# A nanobody against a phage head closure protein

The target was a phage head closure protein from Eubacteriales: MWDEVIELGNYIETIVHGEVIQTLEWTTIFANKKSVRQSEFYEARNLGLKPELVFEVHSFEFNNNEKIRFPIGVNGKEYDIIRAYDKGEKTELTVTSFTGGEV

The starting nanobody, numbered sequentially along its chain: QVQLVESGGGSVQAGGSLRLSCAASGNISSLRYMGWFRQGPGKEREGVASIFIRSGNTYYTDSVKGRFTISQDNAKNTIYLQMNSLKPEDTAMYFCAGKSGQGSGGPSYDDIEYWGRGTQVTVSS

Co-folded model of the target and the binder:
């Protein structure tokens, strides 16, 4: 268990010359990779989303982060976090991926 | 508190196009997710398209892929839905939806926080 390494992403906003500049910062953590449960899959589809994976993390690691990268590193696949389910000491993060210009 | 106001609905013949707009006002700096839902006659409300505000990533239900495009203009705090190649089955009330942060707790995906009043789209054969 805890056999995956993932990056949690959070946007940091700064003002430069009166403009908001966003920077995506990554923090490396351990996680358990899990499949999306069938019921969760159908619920997300009713919202027009296609959940792809669940990452279970220690709850103290999660701070309303918006993204996950897995595998880690600049060539890793980026996901949007669509749900965070707090189970006490652990939090399940359901993610979906953007495929850019899908035809 | 956030208010969402849709516009751009109307009647069009099959094959035609419409562009919906949703203007957000109020405490809009907290919005992270916006999207379009629709409810057809006798049907439940369903998601159509969504956009993650800070990443710009977009998502679509299968029945509209290739025909509909969601986009944002952050300077105007507005999202759009460009609807092309419209079909009679696209006939529905279209609602703008918004969420301020990712939910933390509960297993539900139905935690949309803000809804517009809707704009009607009618596609005739």
């Amino acid at each position: 268990m805890w056999d995956e390494v993932i990056e949690l992403g959070n946007y940091i906003e700064t003002i430069v010359h009166g403009e908001v500049i966003q920077t995506l910062e990554w923090t490396t953590i351990f996680a358990n990779k899990k499949s999306v449960r069938q019921s969760e899959f159908y619920e997300a589809r009713n919202l027009g989303l296609k959940p792809e994976l669940v990452f279970e993390v220690h709850s103290f690691e999660f701070n309303n982060n918006e993204k996950i990268r897995f595998p880690i590193g600049v060539n890793g696949k980026e996901y949007d976090i669509i749900r965070a389910y707090d189970k006490g000491e652990k939090t399940e993060l359901t993610v979906t991926s953007f495929t850019g210009g899908e035809v | 508190q956030v208010q969402l106001v849709e516009s751009g609905g109307g009647s069009v013949q099959a094959g035609g196009s419409l562009r919906l707009s949703c203007a957000a006002s109020g405490n809009i700096s907290s919005l992270r997710y916006m999207g379009w839902f629709r409810q057809g006659p006798g049907k439940e409300r369903e998601g159509v398209a969504s956009i993650f505000i800070r990443s710009g990533n977009t998502y679509y239900t299968d029945s509209v892929k290739g025909r509909f495009t969601i986009s944002q203009d952050n300077a105007k705090n507005t999202i759009y839905l460009q609807m092309n190649s419209l079909k009679p089955e696209d006939t529905a009330m279209y609602f703008c939806a918004g969420k301020s942060g990712q939910g933390s707790g509960g297993p539900s995906y139905d935690d949309i926080e803000y809804w517009g009043r809707g704009t009607q789209v009618t596609v005739s054969s």

Every structure and binding effect described here was predicted by computation, not measured.

## CDR2 and the surrounding loops

Applied to the starting binder, F52W was predicted to be severely detrimental to binding. F52, in CDR2, had packed against the target's D80 and I82, and with tryptophan the complex could not be modelled reliably. The larger ring may simply not have fitted there.

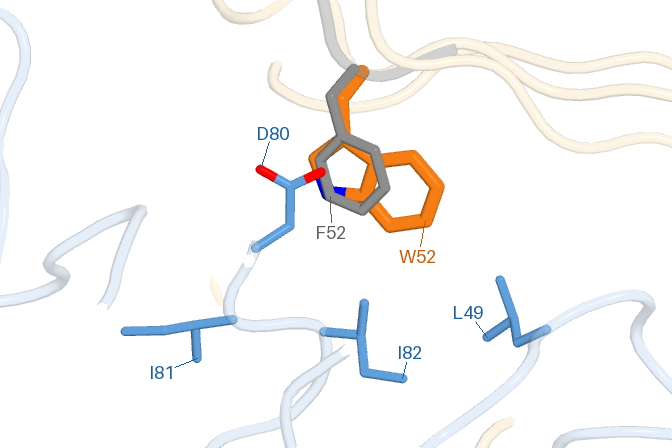
F52W beside target L49, D80, I81 and I82, with the old side chain gray, the new one orange and the target's residues blue. These views use one predicted model apiece and draw its polar contacts as dashes; the text counts only contacts that most of the models share.

With F52N+Y59L+G105F+Y109F, predicted binding came out far weaker than for the incumbent, still the starting sequence. The design removed two CDR2 rings, including Y59, which lay against target L49, T96 and F98 and hydrogen-bonded to D80. In CDR3 it added bulk near target A84 and deleted the Y109 hydroxyl, the likely hydrogen-bond partner of target E40. No trustworthy pose emerged, and the blame could not be apportioned.

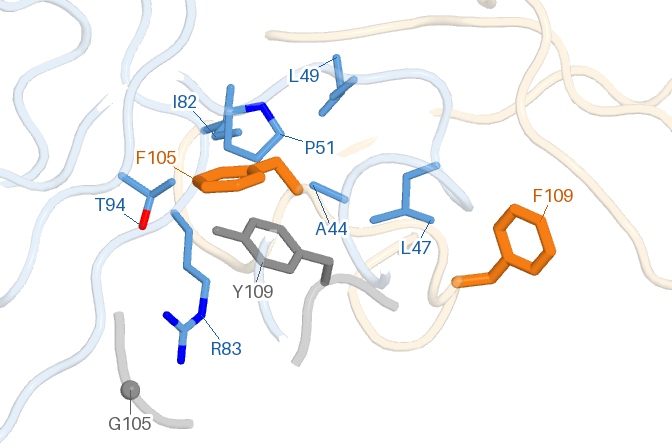
G105F and Y109F, laid onto the earlier design's pose, with target A44, L47, L49, I82 and R83.

Next was Y59V, and the prediction was a large loss of binding. This design also failed to settle into a dependable pose. A short, branched valine presumably could neither cover the target's L49, T96 and F98 as the ring had nor offer D80 a hydrogen bond.

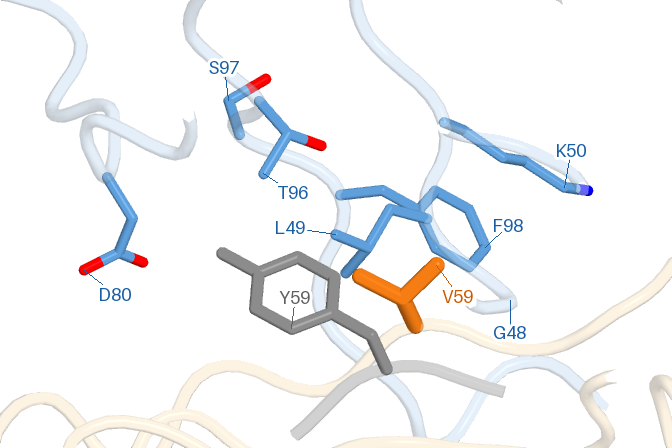
Y59V with target L49, D80, T96, S97 and F98.

R54K+Y59K was predicted to be very damaging to binding. In CDR2, R54 had rested on target Y11 and Q22, hydrogen-bonded to Q22 through a backbone group, and formed salt bridges with E13 and E66. Lysine keeps the charge but lacks the flat guanidinium group, and at 59 it is a poor substitute for a ring. With the placement uncertain, either mutation could have been responsible.

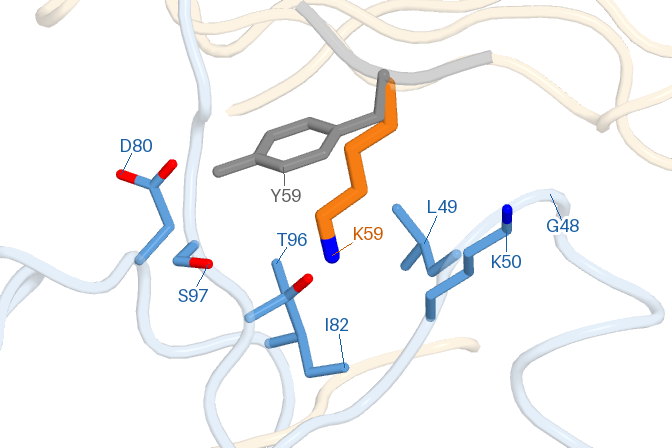
Y59K, laid onto the earlier design's pose, with target L49, K50, D80, I82 and T96.

With R32N, in CDR1, computed binding was about equal to the incumbent's. The arginine had formed a salt bridge with target E66, which the asparagine only grazed. That ion pair apparently contributed little, as is common when charges remain exposed to water. The incumbent kept R32.

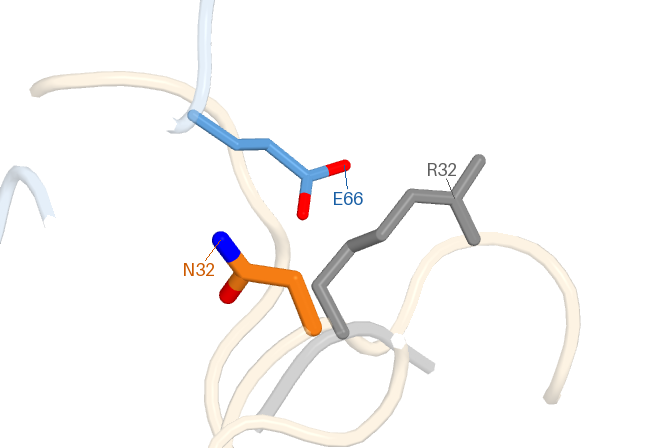
R32N and target E66.

For Y59W, the prediction was reduced binding. Tryptophan kept target F98 and picked up G48, but gave up L49, T96 and the hydrogen bond to D80. The whole binder shifted: Y33 gained packing on target L49, and R32 and S50 found backbone hydrogen bonds, while R54 left target Q22 and framework D62 lost its salt bridge with target R45. A bigger ring seemed to fit only by disturbing the rest of the interface.

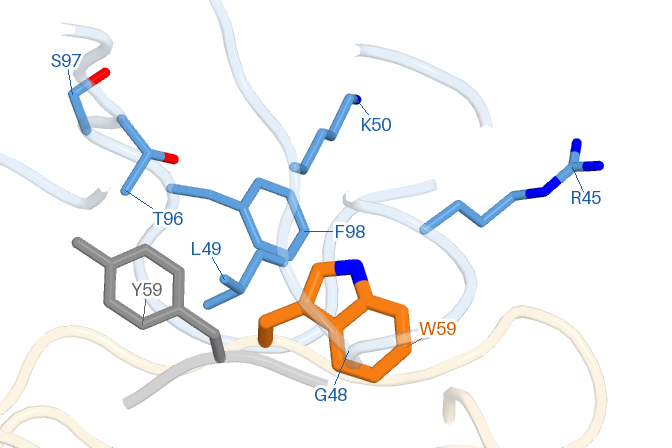
Y59W with target G48, L49, T96 and F98.

Y33T+S50A+R54T+T58H was predicted to harm binding badly, and it gave no convincing complex. Binder Y33, S50 and T58 had only brushed target L47, L49 and F98, respectively. R54 had much more to lose, and threonine is too short and uncharged to replace its salt bridges. That made R54T the natural suspect, although it was never tested alone.

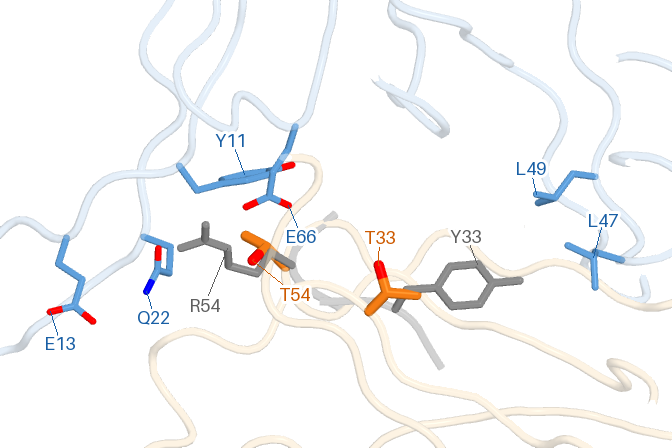
R54T and Y33T with target Y11, E13, Q22, L47, L49 and E66.

## CDR3 and its CDR2 neighbours

With Q102F, in CDR3, modelled binding came out stronger than the incumbent's. The glutamine had scarcely reached target F62 and N64. Phenylalanine packed against target L47, L49, I81 and I82, and its main chain hydrogen-bonded to that of A84. A polar residue doing little had become a ring among aliphatic side chains, so hydrophobic burial was the likely source of the gain. This design became the incumbent.

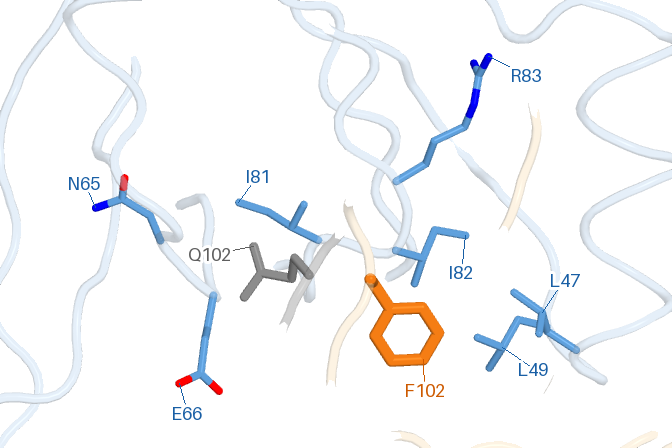
Q102F with target L47, L49, I81 and I82.

S108G followed, with a predicted reduction in binding. Serine and glycine both made only glancing contact with target E43 and R83, so the local contacts did not explain it. Further along CDR3, G105 lost a main-chain hydrogen bond with target A84, suggesting an indirect effect on the loop's shape.

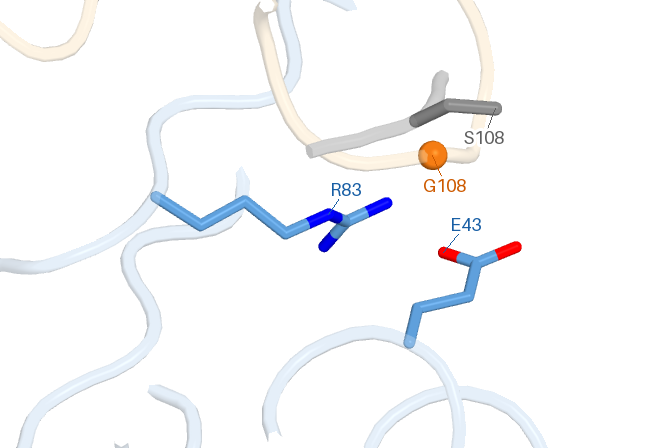
S108G with target E43 and R83.

Applied to the same incumbent, Y59F was predicted to be detrimental to binding. Removing just the hydroxyl abolished the hydrogen bond to target D80, and the ring retained T96 while losing L49, S97 and F98. Binder T58 gained a backbone hydrogen bond with target T99, evidently not enough to compensate. I inferred that the hydroxyl both engaged D80 and held the ring in place.

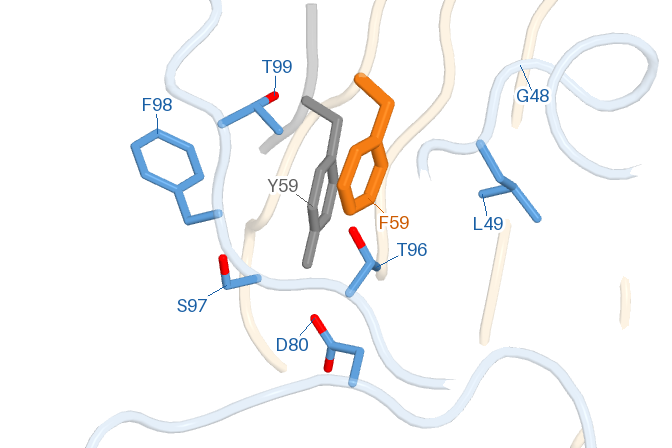
Y59F with target L49, D80, T96, S97 and F98.

With P107G+Y109Q, computed binding was weaker than the incumbent's. P107 had packed on target Y85 and made a backbone hydrogen bond with R83. Y109 had hydrogen-bonded to target E40 and lain against E43, A44, L47, I82 and R83. Their replacements merely skimmed target D86 and A84. Binder G105 lost its bond to A84, and R32 traded target E66 for hydrogen bonds to N64 and N65. The loop had apparently surrendered much of its packing for little return.

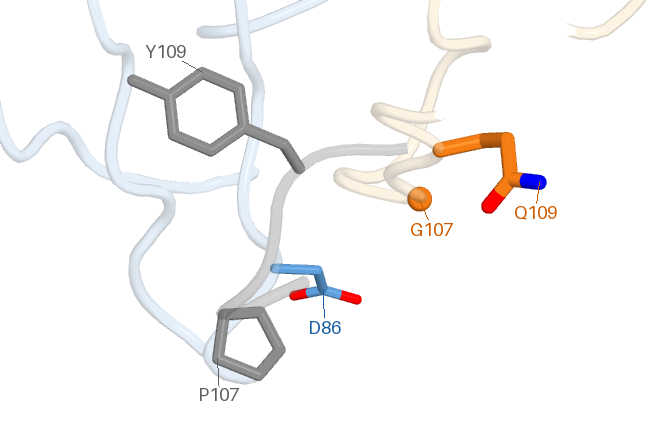
Y109Q and P107G near target D86, with the old binder laid onto the new pose.

For S50N+S108G+Y109Q+E113D, the prediction was enhanced binding. In CDR2, N50 hydrogen-bonded to the backbone of target L47 and packed on L49, where serine had hardly made contact. G108 and Q109 each made a backbone hydrogen bond with target E43, while position 113 had no consistent contact before or after. Binder R32 moved from its E66 salt bridge to the target backbone at I81 and I82, and F52 and F102 lost their packing on I82.

S108G and Y109Q had both appeared in designs predicted to be weaker, so either their effects depended on context or another mutation outweighed them. N50 was a plausible contributor, but was never isolated. All four were carried into the new incumbent.

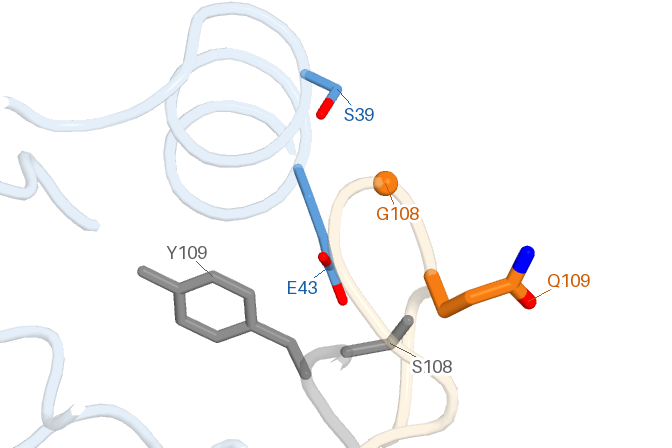
Y109Q and S108G near target S39 and E43, with the old binder laid onto the new pose.

## CDR3 around position 102

F102D+P107G was predicted to be detrimental to binding. In this incumbent F102 lay against target F62, N64, N65, I81 and A84, keeping its main-chain bond to A84. Aspartate was left just grazing N64. G107 gave up the proline's packing on target E40 and Y85, and binder S55 and G108 lost hydrogen bonds to target D80 and E43. A small, charged group seemed ill suited to the ring's largely nonpolar site, though both mutations may have mattered.

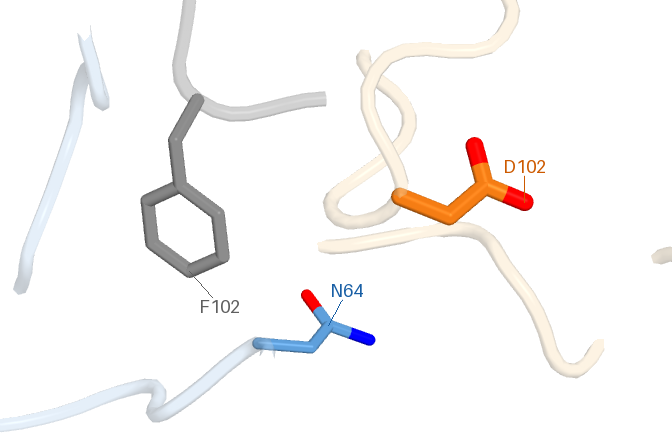
F102D and target N64, with the old binder laid onto the new pose.

With F102P+G108S, predicted binding came out far weaker than the incumbent's. Proline touched target F62, R83 and A84 but lost I81 and the main-chain bond to A84, which it could not make as a donor, having no amide hydrogen. Restoring serine at 108 removed the hydrogen bond to target E43. Binder Y33 also left target L49, and R32 returned to its E66 salt bridge. Both mutations restrict the backbone and may have distorted CDR3.

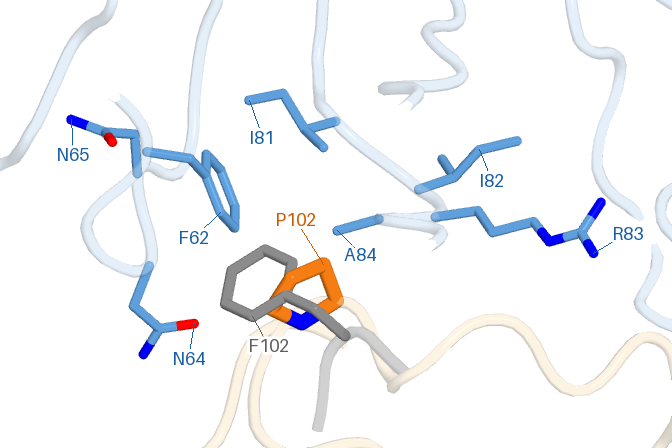
F102P with target F62, I81, R83 and A84.

S55H+Y59M+F102I+D111N came next, and the prediction was sharply reduced binding. H55 kept the serine's hydrogen bond to target D80 and added packing on F98, and N111 removed a negative charge near target E43. I102 still packed on target F62 and I81 through A84, but without the main-chain bond. M59 held on to target L49 and F98 but lost T96, S97 and the D80 bond, and binder N57 lost D80 too. Given the earlier results at 59, I suspected Y59M most, without being able to separate the four.

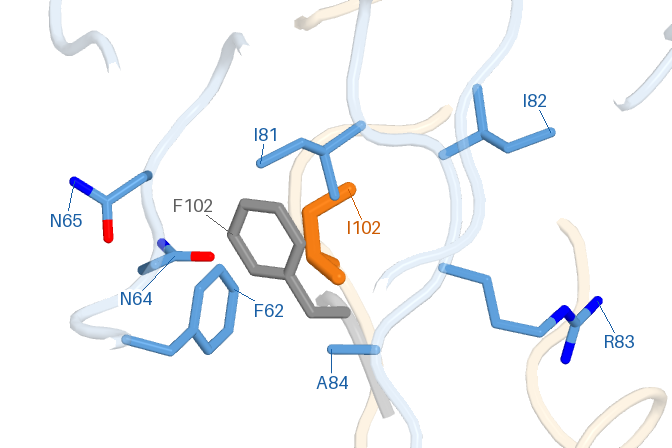
F102I with target F62, I81, I82, R83 and A84.

## CDR1 and CDR3

R32L+P107G was predicted to be beneficial for binding, and both mutations were kept. Leucine preserved the packing on target E66 but dropped the arginine's hydrogen bonds to the I81 and I82 backbone. G107 made no lasting contact, and the bonds from binder F102 to target A84 and from G108 to E43 disappeared. In exchange, F52 regained target I82, Y59 packed on D80, and binder D62 gained a salt bridge with target K50.

The contacts at the mutated sites did not explain the gain. P107G had also been in two designs predicted to be weaker, so the benefit may have come from leucine, or from the combination letting the loops resettle.

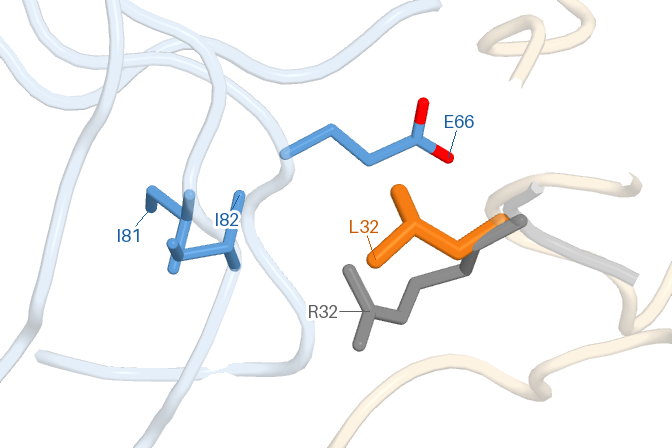
R32L with target E66, I81 and I82.

## The interface as a whole

That design was the best overall, with a confidently modelled interface and far stronger predicted binding than the start. It carried R32L+S50N+Q102F+P107G+S108G+Y109Q+E113D.

Its sequence: QVQLVESGGGSVQAGGSLRLSCAASGNISSLLYMGWFRQGPGKEREGVANIFIRSGNTYYTDSVKGRFTISQDNAKNTIYLQMNSLKPEDTAMYFCAGKSGFGSGGGGQDDIDYWGRGTQVTVSS

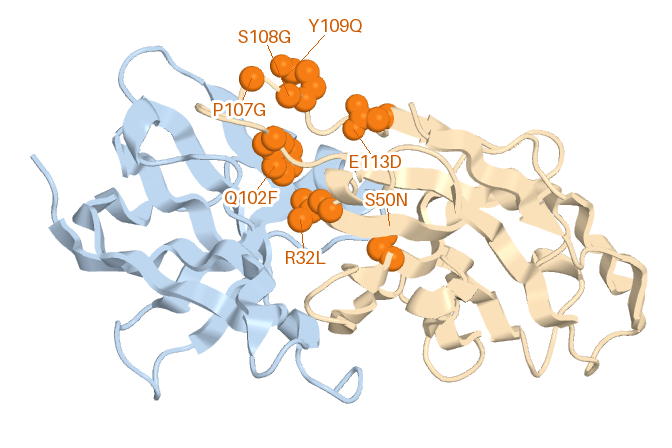
The final complex, with the target pale blue, the binder pale orange and the side chains that differ from the start as orange spheres.

The predictions favored a conserved CDR2: phenylalanine at 52 against target D80 and I82, arginine at 54 against Y11, Q22 and E66, and above all tyrosine at 59. Its ring covered target L49, T96, S97 and F98 while it shared D80 with binder N57. Every design that replaced 52, 54 or 59 fared worse, although 54 was only changed alongside other positions.

In CDR3 they favored a hydrophobic ring at 102, the only gain traced to a single mutation. It ended up against target F62 and I81 through A84. Beside it, binder G103, S104 and G105 hydrogen-bonded to the target's F62–N64 loop, and D110 formed a salt bridge with target R83.

The target's exposed L47 and L49 were best met by mostly nonpolar side chains, binder Y33, F37 and I112, with N50 adding a hydrogen bond to the target backbone. Framework D62 supplied an acidic partner for target R45 and K50. Position 32 needed no positive charge, and the effects at 107–109 appeared to depend on context.

On these predictions, the things to avoid are enlarging F52, resizing Y59 or removing its hydroxyl, and giving up R54 or the ring at 102.